Side-chain changes in a minibinder for a bacterial GGDEF domain-containing protein

The site on this bacterial GGDEF domain-containing protein posed a problem of mixed chemistry. Its helices presented leucines and phenylalanines, which suit nonpolar partners, among charged side chains that are costly to strip of water. A binder had to cover the former while accommodating the latter.

Target sequence: MPMKGGAGVKKLESKFQGSMEAGFGRILNRDLFLFLLDLEVKRAQRYQNFLCLMLLKIKQLSKDHNGEGLETCNRILSNLLMEEMRESDIIGSLELNKLVVLLPYADVKAGDHVKSRFGDALKYYEFKNRGFEITIDQVCFPVHGTNTMDLIKKALEAEST

Starting binder sequence: MSEEQKRLMRRLRRIMGMYGRNPIPPHQLRLVYEIYAFIFEGTPEALEEARRLAAELERLAAQ

The predicted pose of the binder on its target:
């Protein structure tokens, strides 16, 4: 129970506490997401658990949009996904145009259900009319890969033109 | 990163392993986010806080 801390430490604690209290969770940056993914994959390997990874890619359809429009799309998409996630699920942003969701303890069938819910949620916001196309690709341990690198590579390579 | 950052990352990995097959409770998962963020920042003040929170998380994981 820290009663004393430097002003910088209190500022950091307040910043993160506010973020965690604001909703279902926070959007993790690339490094933290990959760290947690690797930990969960290693636990799944050790204890023979299932897990699924969802990669949502934002394709900008209009050349009139800039990175600021993509940032807004990223934020809107993130909020829609978080409404469909459990508190135990993890969401991150690998790049401004790539969101990832980790579903610990989800087999392929459970992953399919979550993917369907995400797809349905996307229909309520007209991304295409706003110049964006969203695709969702699912990879699952151990069916699609047995280590973190393989799962990430397959998720990234699962792109349709 | 520094040796202290690496040591704290290894500690965090060890603590995460203490949950075995069980899901990490959401409250405790939030602590993981905070510890990682402090380690990544890497200032002396942040690392002190990361150590404090890691000790707290370790106690919770042992229950």
């Amino acid at each position: 129970m820290p009663m004393k801390g430097g002003a910088g430490v209190k500022k950091l604690e307040s910043k993160f506490q506010g973020s965690m209290e604001a909703g279902f969770g926070r959007i993790l940056n690339r490094d933290l997401f990959l760290f947690l993914l690797d930990l969960e994959v290693k636990r799944a390997q050790r204890y023979q658990n299932f897990l699924c990874l969802m990669l949502l890619k934002i394709k900008q359809l209009s050349k009139d949009h800039n990175g600021e429009g993509l940032e807004t799309c990223n934020r809107i998409l993130s909020n829609l996904l978080m409404e469909e996630m459990r508190e135990s699920d993890i969401i991150g942003s690998l790049e401004l145009n790539k969101l990832v969701v980790l579903l610990p303890y989800a087999d392929v069938k459970a992953g399919d259900h979550v993917k369907s819910r995400f797809g349905d949620a996307l229909k309520y916001y007209e991304f295409k009319n706003r110049g964006f196309e969203i695709t969702i690709d699912q990879v699952c341990f151990p069916v699609h890969g047995t280590n973190t690198m393989d799962l990430i590579k397959k998720a990234l390579e699962a792109e349709s033109t | 990163m520094s040796e202290e950052q690496k040591r704290l990352m290894r500690r965090l990995r060890r603590i995460m392993g203490m949950y075995g097959r069980n899901p990490i409770p959401p409250h405790q998962l939030r602590l993981v986010y905070e510890i990682y963020a402090f380690i990544f920042e890497g200032t002396p003040e942040a690392l002190e806080e990361a150590r404090r929170l890691a000790a707290e998380l370790e106690r919770l994981a042992a229950q």

The starting minibinder had 63 residues in three helices. Its first helix lay against the target's Phe35 and Leu39, the following loop met the target's Arg43, Tyr47 and Tyr105, and its second helix covered a nonpolar stretch that included the target's Leu12, Phe16, Leu32 and Leu36. All structures, and all judgments of whether a change helped, hurt or preserved binding, came from computation rather than measurement. Each mutant was made from the best design so far.

Next to the starting design, the p.Leu31Ile mutant was predicted to bind worse. Leu31, in the binder's second helix, had no steady contact with the target, yet with isoleucine the binder could not be placed reliably. Any effect was presumably indirect, through the binder's own fold.

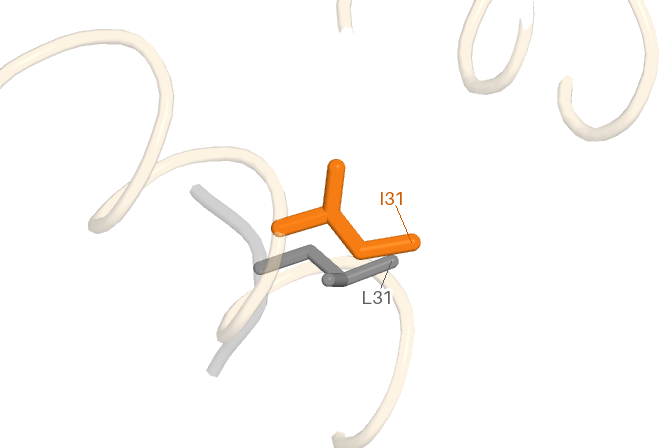
The p.Leu31Ile change, with the old side chain gray and the new one orange; target residues, blue in these close-ups, were too distant to be drawn. Throughout, dashed lines are the polar contacts of just the one model drawn; the discussion ignores those that don't recur across predictions.

The read on p.Leu31Glu was a probable loss in affinity. This mutant also had no dependable docked position. Since both a charged residue and an isomer of leucine fared worse, the position may have needed leucine's shape as well as its nonpolar character. Leu31 stayed.

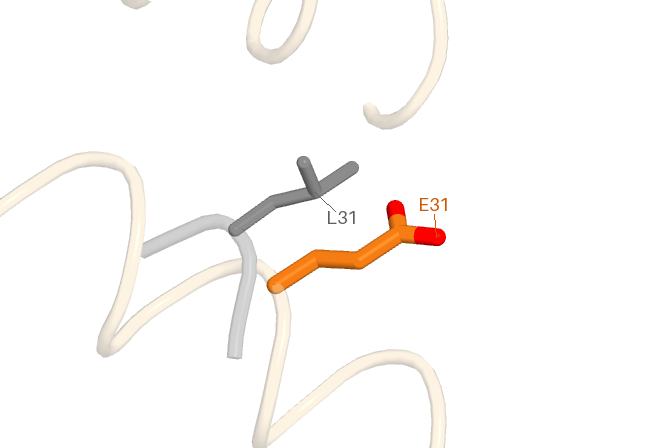
The p.Leu31Glu change, with no target residue near enough to be drawn.

With p.Glu34Gln, the binder was expected to bind much more strongly. Glu34, in the second helix, had only grazed the target's Phe16, whereas glutamine packed against the target's Phe24. The binder's Tyr33 also gained contact with the target's Leu32, while its Tyr36 lost contact with the target's Asp31. A neutral amide is cheaper to desolvate than a carboxylate, which probably suited these aromatic surroundings. This mutant became the best design so far.

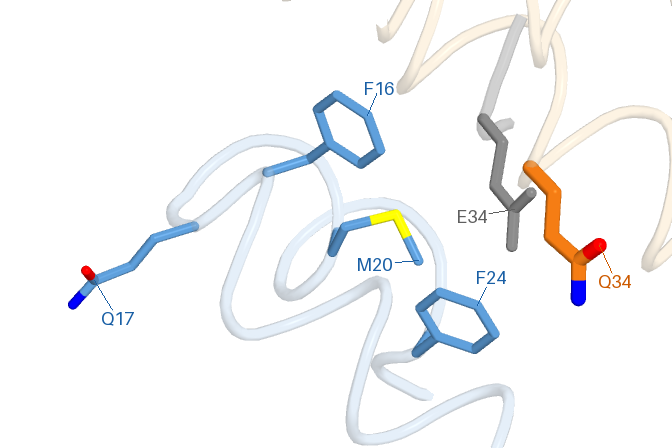
The p.Glu34Gln change with target residues Phe16, Gln17, Met20 and Phe24.

Our model estimated that p.Tyr36Phe diminished binding. Tyr36, in the second helix, rested on the target's Leu32 and Phe35. Phenylalanine kept that packing and also reached the target's Asp31, so the contacts did not explain the loss. The hydroxyl may have suited the polar edge of this patch.

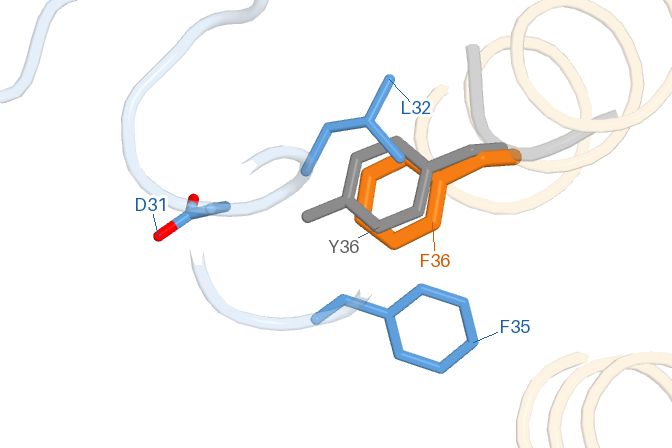
The p.Tyr36Phe change with target residues Asp31, Leu32 and Phe35.

Against the best design so far, the p.Arg21Val mutant was predicted to bind far worse. In the binder's loop, Arg21 lay against the target's Tyr47 and hydrogen-bonded to that residue's backbone, while its own backbone bonded to the target's Tyr105. With valine, no reliable complex emerged. A short, branched side chain probably lacked the reach for this arrangement and could offer no hydrogen bond.

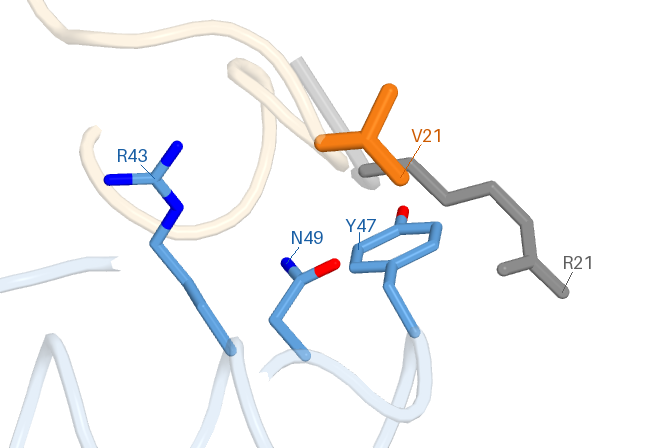
The p.Arg21Val change with target residues Arg43, Tyr47 and Asn49.

For p.Tyr36Leu, the forecast was a drop in affinity. Leucine held on to the target's Phe35 but not Leu32, and the binder's Leu12 and Tyr33 lost the target's Phe35 and Leu32, respectively. In exchange, the binder's Phe40 met the target's Asp31 and Leu32, and the backbone of its Met16 bonded to the target's Arg43. Taken with the phenylalanine result, this suggested that the whole tyrosine, ring and hydroxyl, fitted best.

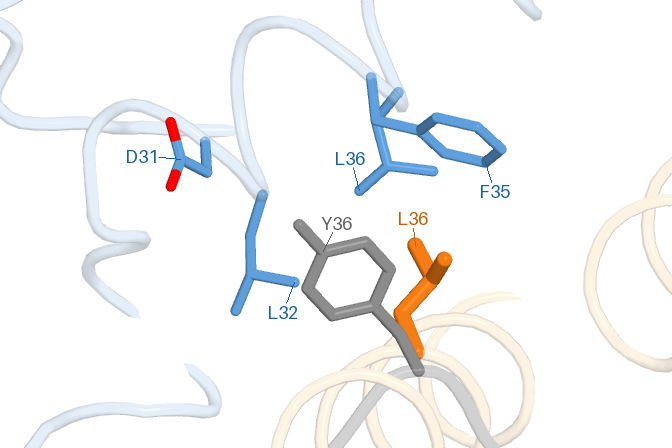
The p.Tyr36Leu change with target residues Asp31, Leu32, Phe35 and Leu36.

Given p.Ala46Gly, the binder was expected to bind less strongly. Neither residue at this third-helix position made steady contact with the target. Glycine leaves the backbone more flexible, so a less stable helix was a plausible cause.

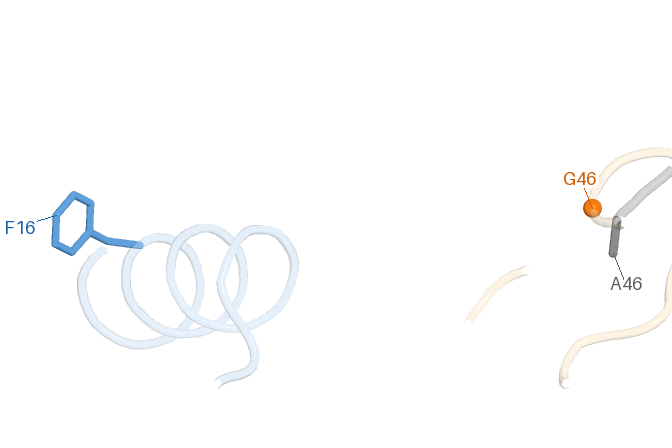
The p.Ala46Gly change with target residue Phe16.

The model estimated that p.Arg13Phe sharply reduced binding. Arg13, in the first helix, packed against the target's Leu39, and the phenylalanine mutant had no trustworthy placement. Arginine can lay its flexible stem on a nonpolar residue while its charged tip stays in water, a compromise that a rigid ring probably could not make.

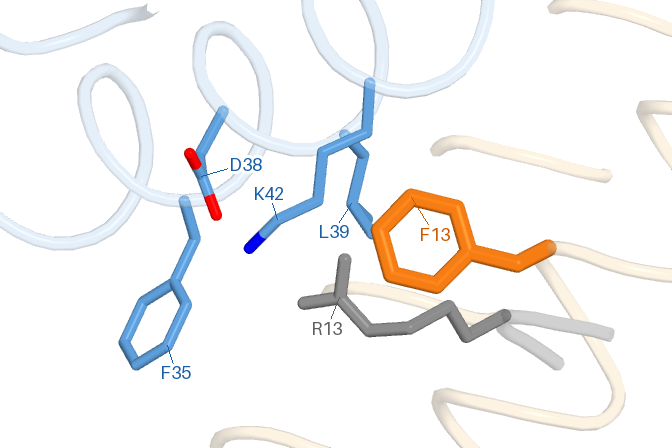
The p.Arg13Phe change with target residues Phe35, Asp38, Leu39 and Lys42.

Compared with the best design so far, the p.Glu45Ile mutant was predicted to bind much worse. Neither glutamate nor isoleucine at this third-helix position touched the target steadily. Elsewhere, the binder's Arg30 gained a salt bridge to the target's Glu87, but its Tyr33 lost the target's Leu32. The change seemed to act at a distance, and the new salt bridge did not make up for it.

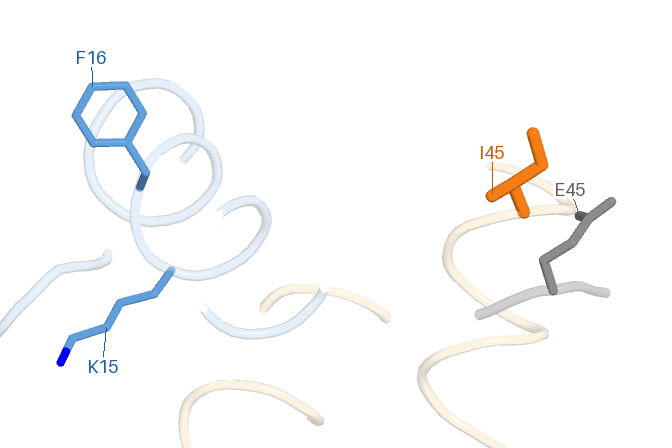
The p.Glu45Ile change with target residues Lys15 and Phe16.

The read on p.Arg21Met was a likely loss in affinity. Methionine preserved the loop's packing on the target's Tyr47 and its backbone bond to the target's Tyr105, but not the hydrogen bond to the Tyr47 backbone. The penalty was milder than with valine, suggesting that a long, unbranched side chain did part of the job and arginine's polar tip added to it.

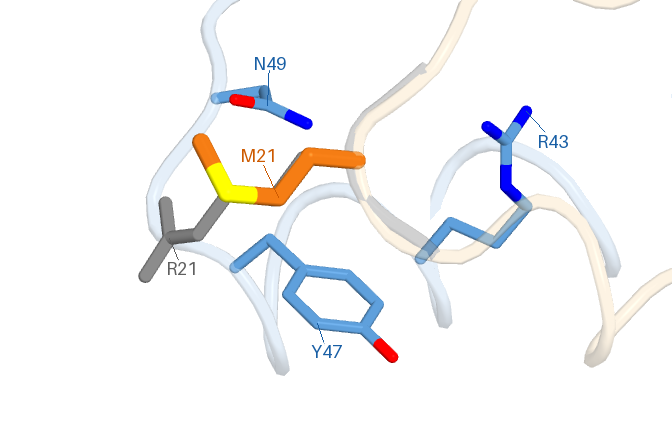
The p.Arg21Met change with target residues Arg43, Tyr47 and Asn49.

With p.Glu45Val, the binder was expected to bind far less strongly. Valine made a new contact with the target's Val9, but the binder's Tyr33 again lost the target's Leu32, and its Phe38 lost the target's Phe16. Valine and isoleucine both remove a charge and branch close to the backbone, which helices tolerate poorly. Either feature might have unsettled the binder's fit, and Glu45 stayed.

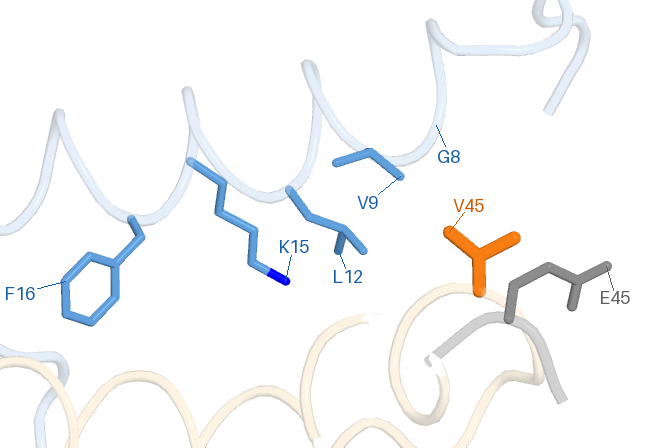
The p.Glu45Val change with target residues Gly8, Val9, Leu12, Lys15 and Phe16.

Our model estimated that p.Tyr33Phe weakened binding. Both rings at this second-helix position sat against the target's Leu28, Leu32 and Leu36. With phenylalanine, however, the binder shifted on the target, and its Phe38 lost the target's Phe16. The hydroxyl may have helped position the helix, although no hydrogen bond was identified for it.

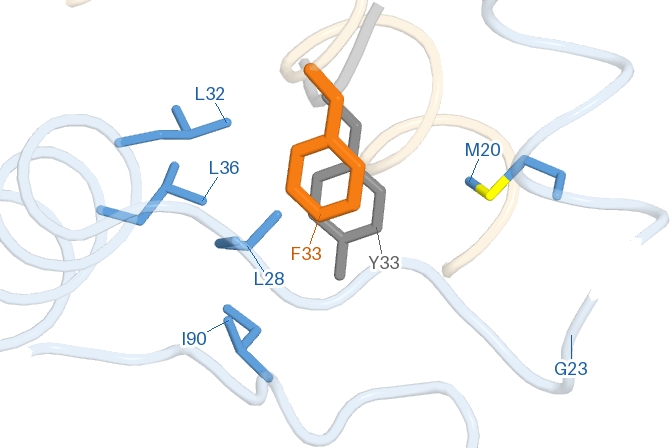
The p.Tyr33Phe change with target residues including Leu28, Leu32, Leu36 and Ile90.

Next to the best design so far, the p.Phe40Thr mutant was predicted to bind better. Neither side chain, late in the second helix, had a steady target contact, so the contacts left the gain unexplained. Replacing a large nonpolar ring that did little at the interface with a small polar group may have benefited the binder itself. This mutant, which also carried Gln34, became the best design so far.

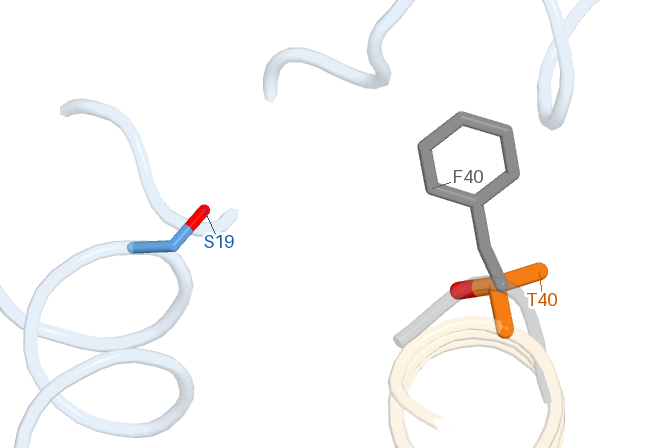
The p.Phe40Thr change with target residue Ser19.

For p.Gly20Ser, the forecast was lower affinity. Gly20, in the binder's loop, made a backbone hydrogen bond to the target's Arg43. Serine retained it and added packing against the target's Tyr47. Glycine allows backbone angles that other residues resist, so strain in the loop may have outweighed the added contact.

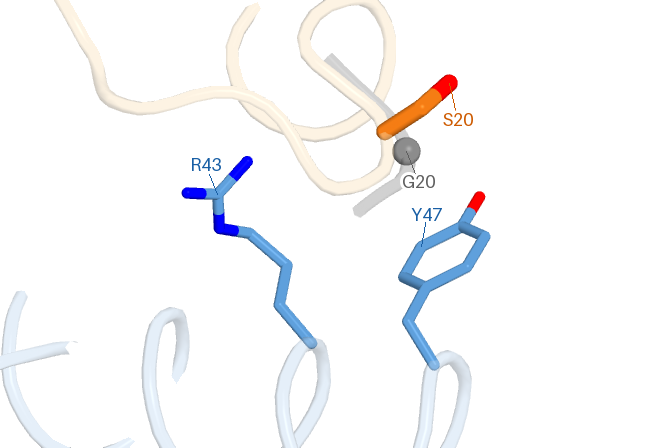
The p.Gly20Ser change with target residues Arg43 and Tyr47.

Given p.Ala46Val, the binder was expected to bind about as strongly as before. Unlike alanine, valine reached from the third helix to the target's Leu12, and the binder's Gln34 gained contact with the target's Phe16. The extra packing may have been offset by valine's weaker preference for helices. The change was not carried forward.

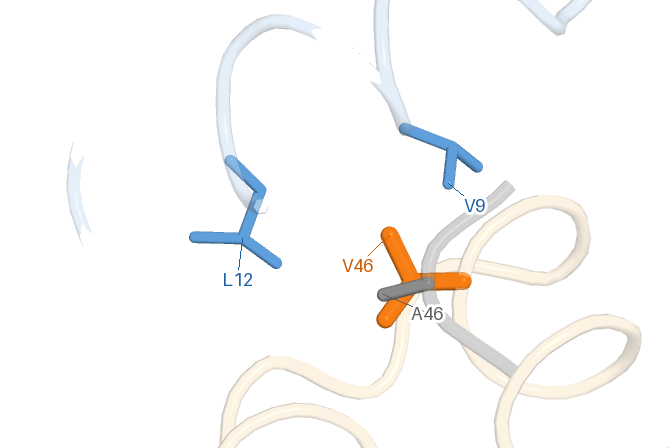
The p.Ala46Val change with target residues Val9 and Leu12.

The model estimated that p.Ile24Leu greatly diminished binding. Ile24, in the binder's loop, only brushed the target's Glu40 and Arg43, and leucine made no steady contact. So faint an interaction hardly explained so large a loss. Isoleucine's branching may have braced the loop in the shape that its neighbors needed.

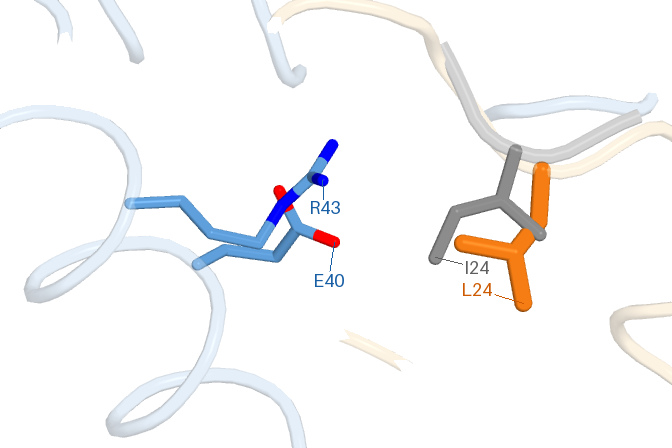
The p.Ile24Leu change with target residues Glu40 and Arg43.

Relative to the best design so far, the p.Leu12Ile mutant was predicted to bind worse. Both isomers packed from the binder's first helix onto the target's Phe35. With the partner unchanged, the loss might have reflected a poorer fit to the ring or isoleucine's lower helix propensity.

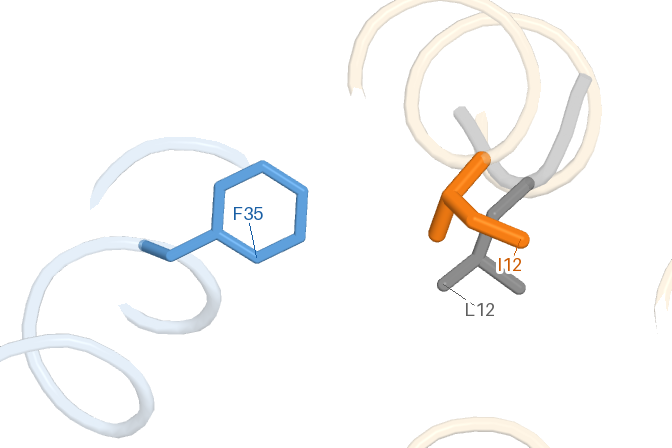
The p.Leu12Ile change with target residue Phe35.

The read on p.Glu49Leu was probably no real difference in affinity. Glu49, in the third helix, sat near the like-charged Glu13 of the target. Leucine removed that pairing and packed against the target's Val9 and Glu13. The repulsion was perhaps already softened by water at this edge of the interface, and the change was not kept.

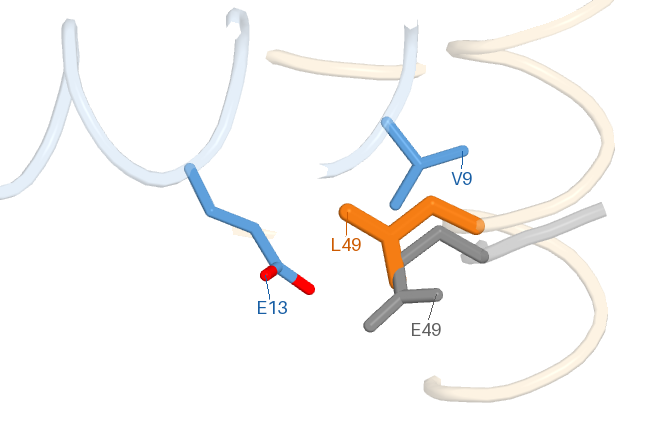
The p.Glu49Leu change with target residues Val9 and Glu13.

The best design overall was p.Glu34Gln + p.Phe40Thr, which had a confidently modelled interface and was predicted to bind far better than the starting design.

Final binder sequence: MSEEQKRLMRRLRRIMGMYGRNPIPPHQLRLVYQIYAFITEGTPEALEEARRLAAELERLAAQ

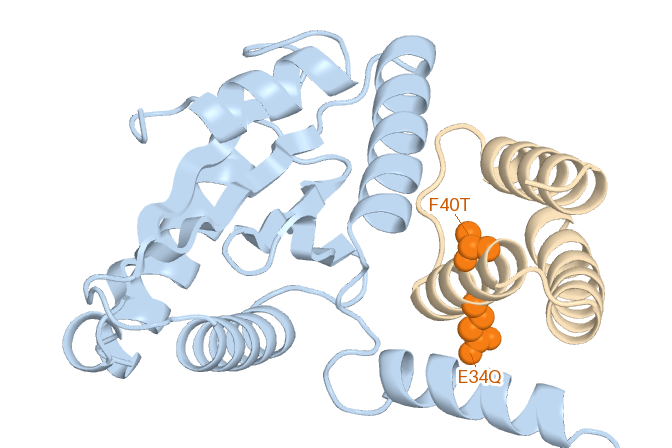
The final complex, with the target pale blue, the binder pale orange and the side chains that differed from the start as orange spheres.

For this target, the predictions favored nonpolar and aromatic packing along the binder's first two helices. Leu12, the stem of Arg13 and Met16 covered the target's Phe35 and Leu39. Tyr33 and Tyr36, both preferred to phenylalanine, covered the target's Leu28, Leu32, Phe35 and Leu36, while Ala37 and Phe38 met its Phe16. Neutral glutamine was favored over glutamate at position 34, although its contact with the target's Phe24 did not persist in the final model, and small, polar threonine was favored over phenylalanine at position 40.

In the loop, the predictions favored Gly20, a long Arg21 against the target's Tyr47, and Ile24, with the backbone of residues 20 to 22 hydrogen-bonded to the target's Arg43 and Tyr105. They argued against shortening Arg21, putting a ring at position 13, glycine at 46, or valine or isoleucine at 45, replacing Leu31, and exchanging leucine and isoleucine at 12 or 24. Extra nonpolar contact from the third helix brought no predicted gain.